# Mutating a minibinder against a Xanthomonadales response regulator

The target is a response regulator from a Xanthomonadales bacterium.

Target sequence: MTVPLLRSQAAILVVDDDPDILDLVEILVSEAGLQPHCHADGDSALAALDRGDCEPALALLDILMPVMDGHELADALRQRRPQLPILFVSGFSPRRVSISDEGGPTALLHKPFRPQQLLEQIRLLLEQV

Starting binder sequence: QEEDEDEELLYRLVKVWIVRRYLYNGGRISEDTFRRFINFLKSIFGTDELERILREVIEEIRR

Backbone model:
């Protein structure tokens, strides 16, 4: 039986500078019954949050982005929403990827990943809130 | 069982993604574009099944 609660559209802020990745993630998040809010850079995402255009339940961030990387964006998001769950997605990880233990729940998913891995990480982080 | 659910989800995801690109490109996908799509999708999802899945999706769309 389909549960009506699964039609609720928790907003997922998605930030990645690759438009093909944004499109894939948008589709995948939508398939899970969630509401994706996609941005190509950190400044656009922060502006939308500051305007009140998005009330995200979770931020899904690519780490390697020009100008403002995912860690810098996460810091900016956490200053606005200290408990916002953050899921980082990373391809090749440089020397070290640090996950801050300050603020709300944080997780990291390495590329490549299976579609269900992404959805499971989102579900787990949302349940911690 | 999780792999079966992953493959079903991957098929649906690829279908929507390709329909957007197929329609966007005027209903055609060159062999070079097909290779580029496979390489890109493999970089994200990492499965050897992507070439088979993509071919099946394209065949379904053509029907």

All structures and binding effects described here are computed predictions, not measurements.

## Mutant 1: Ile40 and Glu46

Relative to the starting binder, isoleucine in place of Phe40 with glutamate in place of Gly46 makes the predicted interaction stronger. In helix 2, Ile40 keeps the contact with target Asp20 but gives up Ile21 and Leu24. In the following loop, where glycine only grazed target Pro112, Glu46 lies against Pro112 and Phe113 and forms a backbone hydrogen bond with the latter. That anchoring may help, though neither mutation is tested alone. This becomes the working design.

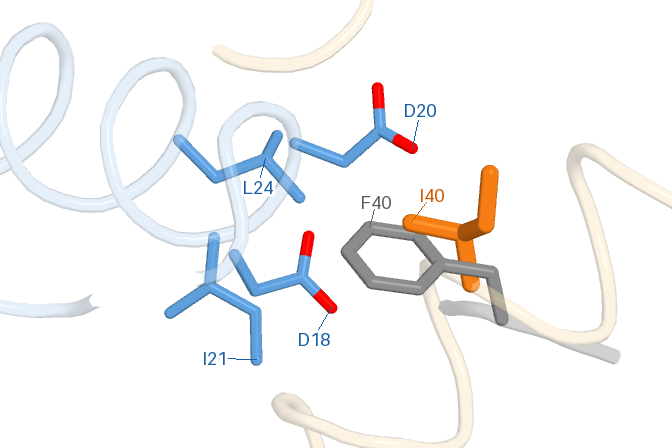
Isoleucine in place of Phe40 near target Asp20, Ile21 and Leu24, with the old side chain gray, the new one orange and target residues blue. In every panel, a dashed line is a polar contact in that particular model; only those that persist from model to model count as bonds in the text.

## Mutant 2: Ala5 and Gln10

Calculations indicate that alanine in place of Glu5 with glutamine in place of Leu10 strongly disfavors complex formation. Both lie in helix 1. Position 5 only brushes target Gln116 either way. Gln10 still meets target Pro115, but a polar amide is plausibly a poorer partner for that nonpolar ring. The pair is discarded.

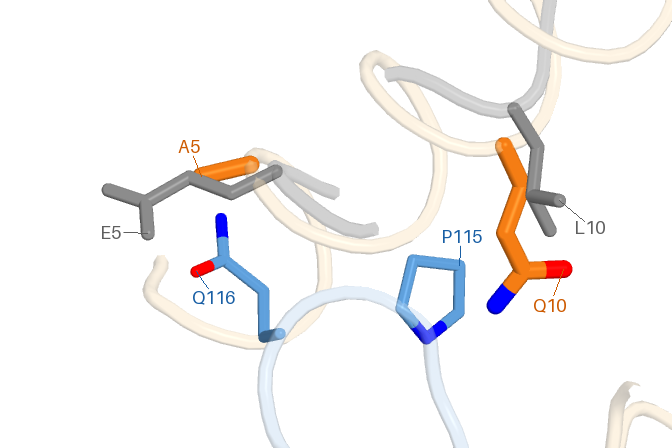
Ala5 and Gln10 with target Pro115 and Gln116.

## Mutant 3: Phe10 and Arg45

If we introduce phenylalanine in place of Leu10 and arginine in place of Phe45, we see much looser predicted binding. No reliable bound arrangement emerges, so the new contacts are unknown. Phe45, a loop residue, covers target Leu24, Leu28, Phe113 and Pro115, a hydrophobic patch that probably suits a charge poorly. Neither mutation is kept.

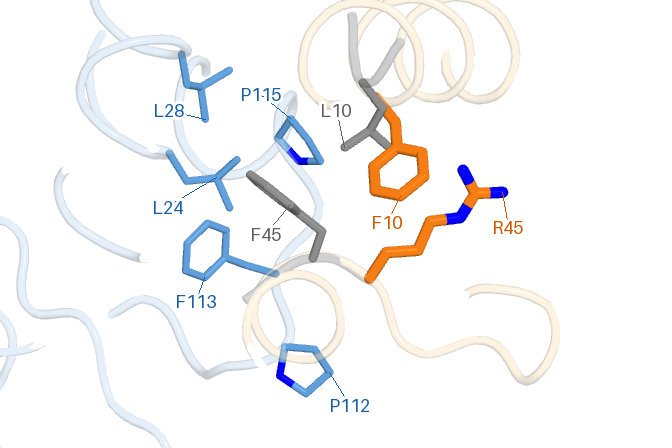
Phe10 and Arg45 with target Leu24, Leu28, Phe113 and Pro115.

## Mutant 4: Trp6 and Tyr10

Tryptophan in place of Asp6 with tyrosine in place of Leu10 greatly weakens predicted binding. Again the complex cannot be modelled with confidence. Asp6 forms a salt bridge with target Arg114 and a hydrogen bond to the Gln116 backbone; two large rings may crowd this end of helix 1. The working design stands.

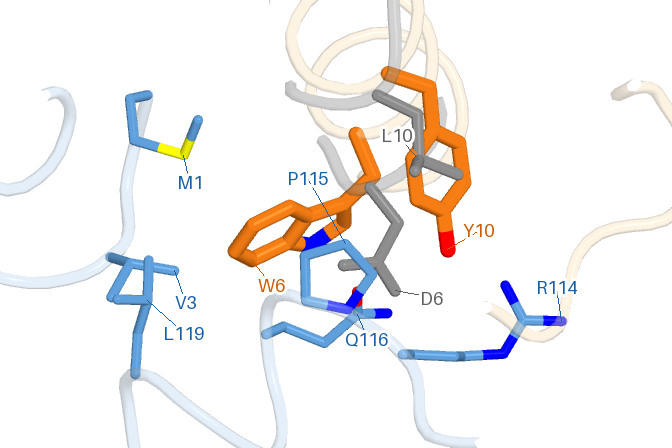
Trp6 and Tyr10 with target Arg114, Pro115 and Gln116.

## Mutant 5: Tyr13

Relative to the working design, tyrosine in place of Leu13 makes the predicted interaction much weaker. From helix 1, leucine rests on target Ile27 and Leu28. Tyrosine leaves Ile27 and reaches Glu31 and Pro115, while binder Leu9 loses target Leu28. The ring seems to disturb a snug fit, and leucine stays.

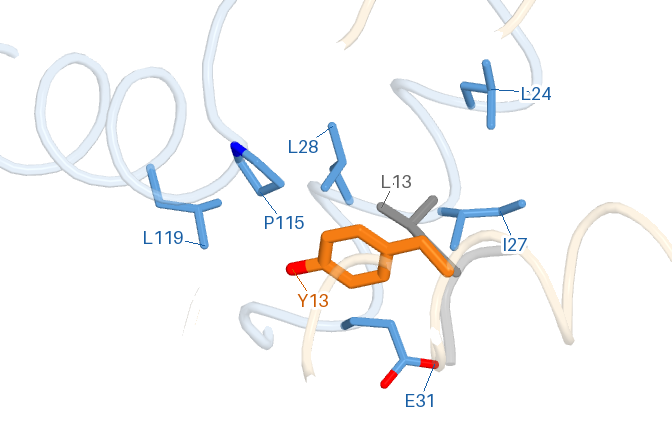
Tyr13 with target Ile27, Leu28, Glu31 and Pro115.

## Mutant 6: Trp13

Calculations indicate that tryptophan in place of Leu13 strongly disfavors complex formation. It shifts as tyrosine does and also reaches target Leu119. The same contacts with target Ile27 and Leu28, from binder positions 13 and 9 respectively, are lost. A wider reach evidently does not compensate, and the mutation is dropped.

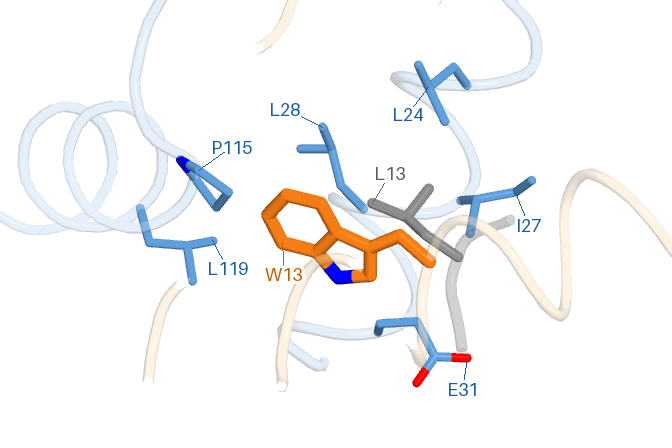
Trp13 with target Ile27, Leu28, Pro115 and Leu119.

## Mutant 7: Tyr37

If we introduce tyrosine in place of Phe37, predicted binding holds roughly steady. Neither ring at this helix 2 position makes lasting contact with the target. A salt bridge between binder Glu2 and target Arg114 disappears at little apparent cost. Phe37 is retained.

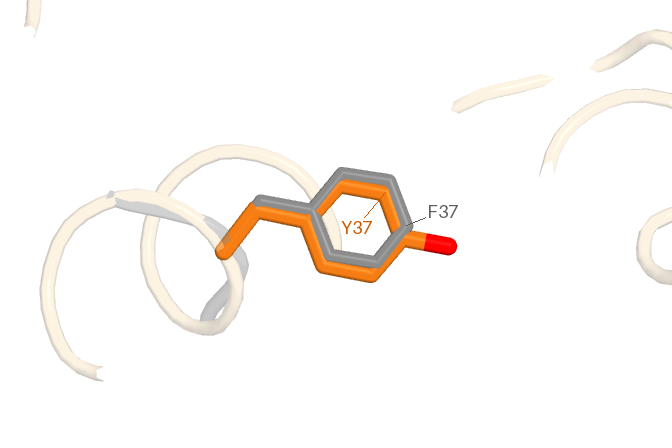
Tyr37, with no target residue close enough to draw.

## Mutant 8: Val9 and Trp45

Valine in place of Leu9 with tryptophan in place of Phe45 leaves predicted binding essentially unchanged. The shorter Val9 in helix 1 keeps target Pro115 but loses Leu28. Trp45 covers the same hydrophobic patch as phenylalanine, so another aromatic can serve in this context. The pair is not adopted.

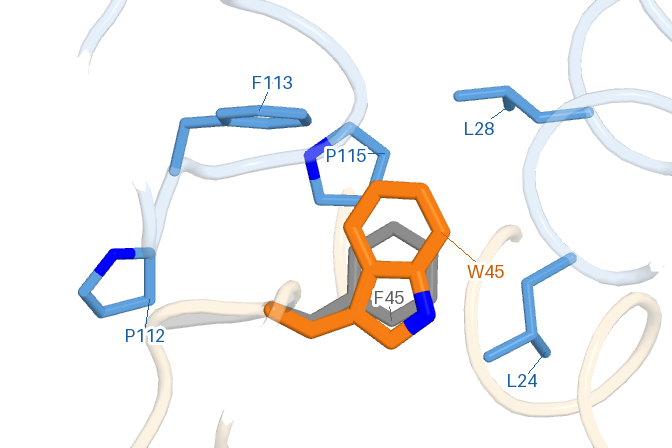
Trp45 with target Leu24, Leu28, Phe113 and Pro115.

## Mutant 9: Ala45

Relative to the working design, alanine in place of Phe45 makes the predicted interaction far weaker. The methyl group only skims target Arg114, abandoning Leu24, Leu28, Phe113 and Pro115. This single mutation suggests that filling the patch is central to the interface. Phe45 stays.

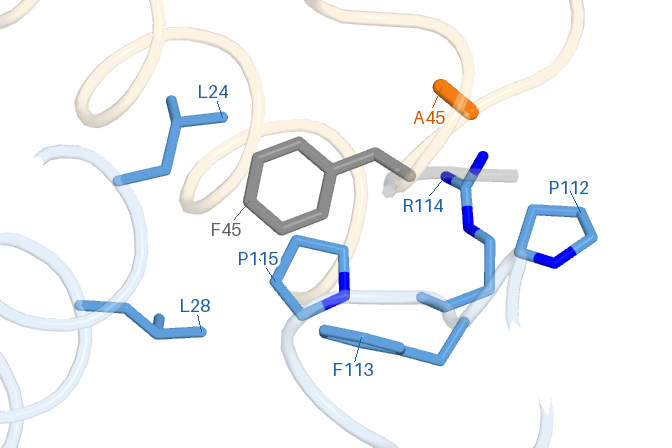
Ala45 with target Leu24, Leu28, Phe113, Arg114 and Pro115.

## Mutant 10: Tyr44 and Met45

Calculations indicate that tyrosine in place of Ile44 with methionine in place of Phe45 strongly disfavors complex formation. At the end of helix 2, Tyr44 keeps target Ile21 and the backbone bond to Phe113, and trades packing on Phe113 for a hydrogen bond to Lys111. Met45 loses target Leu24 and Leu28. The new bond probably cannot repay the lost packing. Both mutations are discarded.

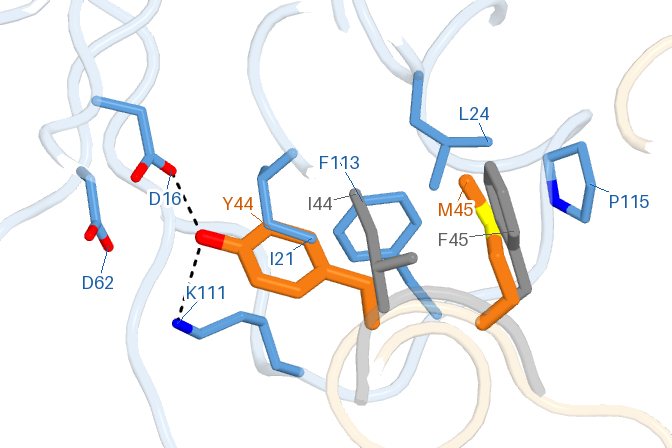
Tyr44 and Met45 with target Ile21, Leu24, Lys111 and Phe113.

## Mutant 11: Met10 and Trp45

If we introduce methionine in place of Leu10 and tryptophan in place of Phe45, we see much looser predicted binding. Met10 still touches target Pro115, but Trp45 now misses Leu28 and Phe113. Since Trp45 is tolerated alongside Val9, either methionine fits poorly or the larger ring needs the room valine leaves. The working design is unchanged.

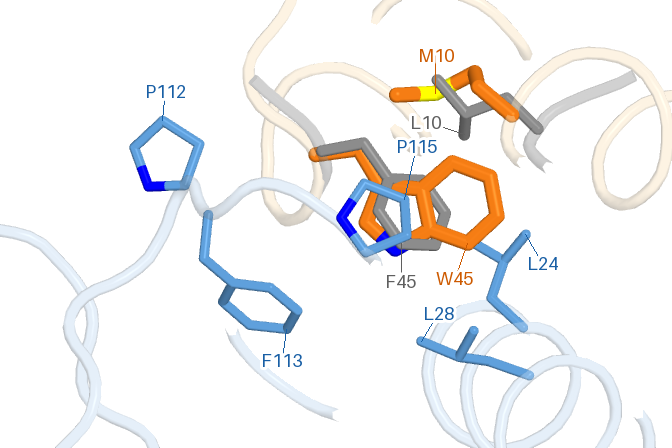
Met10 and Trp45 with target Leu24, Leu28, Phe113 and Pro115.

## Mutant 12: Ile13

Isoleucine in place of Leu13 strengthens predicted binding. It touches the same target residues, Ile27 and Leu28, and binder Phe45 even loses target Leu28. The contacts do not explain the gain; branching nearer the backbone may simply fit better. Ile13 joins the working design.

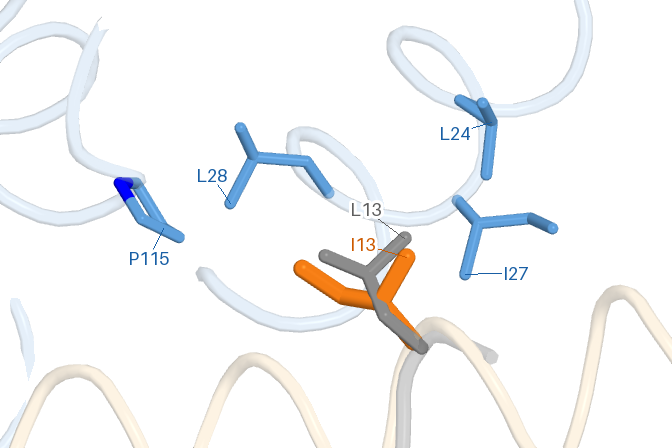
Ile13 with target Leu24, Ile27, Leu28 and Pro115.

## Mutant 13: Ser1 and Asn6

Relative to the working design, serine in place of Gln1 with asparagine in place of Asp6 makes the predicted interaction stronger. The terminal residue has no stable target contact either way. Asn6 gives up the salt bridge to target Arg114 and the contact with Pro115, but still lies against Gln116 and hydrogen bonds to its backbone. The salt bridge thus appears dispensable, though the source of the gain is unclear. Both mutations are carried forward.

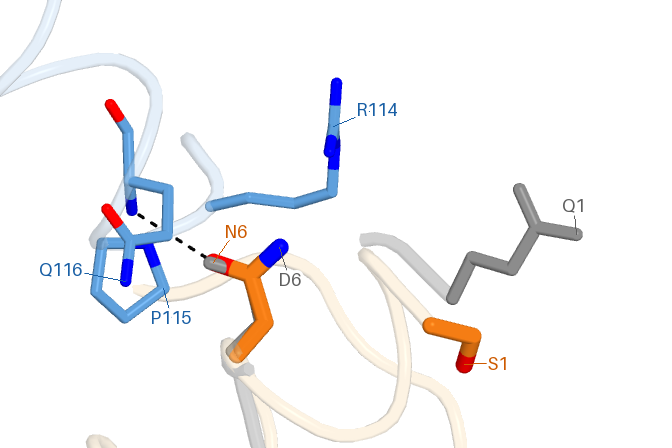
Ser1 and Asn6 with target Arg114, Pro115 and Gln116.

## Mutant 14: Leu12 and Lys21

Calculations indicate that leucine in place of Arg12 with lysine in place of Arg21 is roughly neutral toward complex formation. In helix 1, Leu12 replaces a salt bridge to target Glu31 with simple packing, while Lys21 preserves the charge pairing with target Asp20. These positions seem fairly tolerant, but the arginines stay.

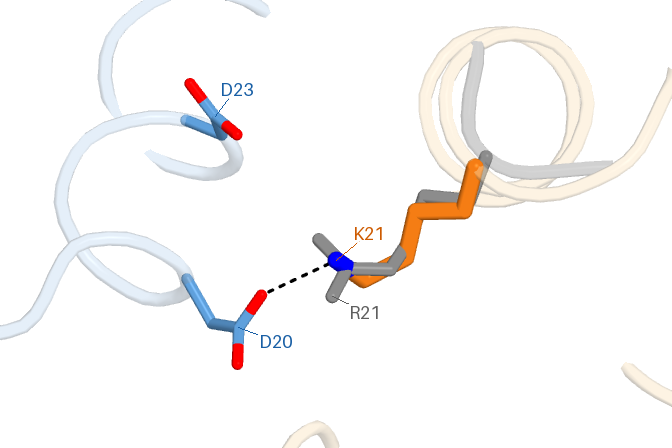
Lys21 with target Asp20 and Asp23.

## Mutant 15: Met13

If we introduce methionine in place of Ile13, we see much looser predicted binding. Methionine still meets target Ile27 and Leu28, although binder Trp17 loses target Asp20. So small a change hardly explains the drop; a flexible, unbranched chain may fill the site less well. Isoleucine stays.

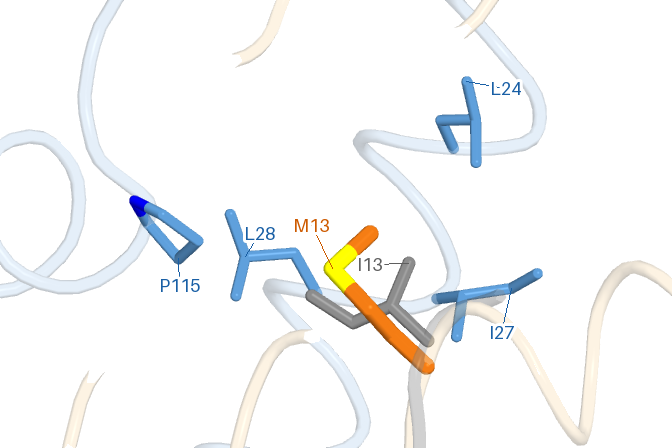
Met13 with target Leu24, Ile27, Leu28 and Pro115.

## Mutant 16: Ile16 and Met45

Isoleucine in place of Val16 with methionine in place of Phe45 greatly weakens predicted binding. In helix 1, Ile16 keeps target Ile27 and adds Glu31. Met45 holds only target Pro115, losing Leu24 and Phe113. Lost coverage of the patch is the likelier cause, though methionine is never tested alone here. The pair is dropped.

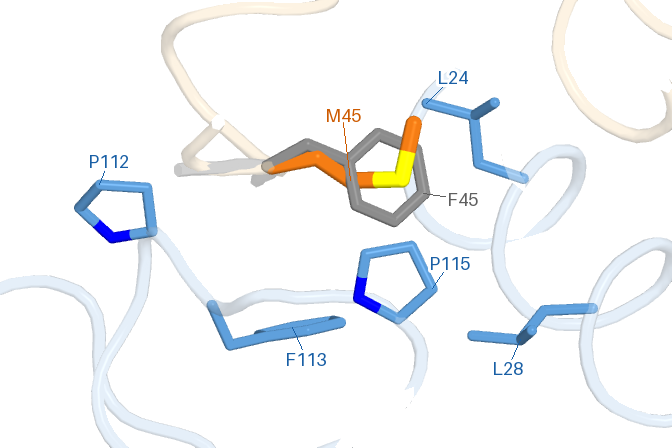
Met45 with target Leu24, Phe113 and Pro115.

## What this target wants from a binder

The best design is mutant 13, which carries Ser1, Asn6, Ile13, Ile40 and Glu46 and is predicted to bind far better than the starting binder.

Final binder sequence: SEEDENEELLYRIVKVWIVRRYLYNGGRISEDTFRRFINILKSIFETDELERILREVIEEIRR

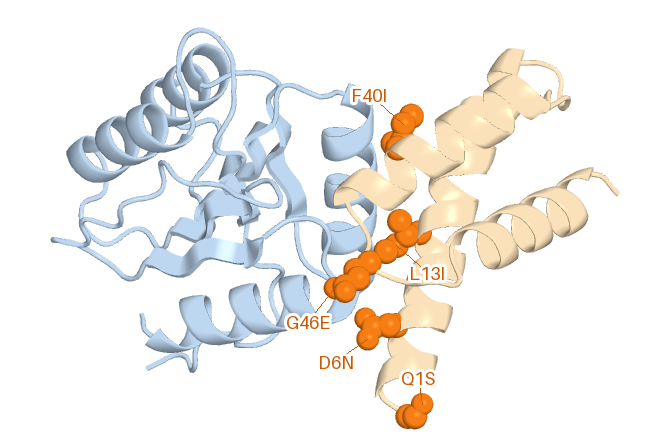
The final complex, with the target pale blue, the binder pale orange and side chains that differ from the start as orange spheres.

The predictions favor closely fitted hydrophobic packing. Binder position 45 needs an aromatic, with phenylalanine the safest, over target Leu24, Phe113 and Pro115. Position 13 prefers a compact, branched side chain, best of all isoleucine, against target Ile27 and Leu28. Leucine is the safest choice at position 10 beside target Pro115, although every alternative comes paired with another mutation. Binder Leu9, Val16, Trp17, Leu41 and Ile44 complete the nonpolar face.

Around this core, the favored design makes backbone hydrogen bonds from positions 44 and 46 to target Phe113, and Asn6 bonds to the backbone of target Gln116. Binder Arg12, Arg20 and Arg21 meet the acidic target residues Glu31, Asp23, Glu26 and Asp20, though not every salt bridge appears necessary.

The predictions argue against aromatics or methionine at position 13 and against alanine at position 45. Less directly, they also disfavor methionine or arginine at 45 and polar or bulky residues at 10.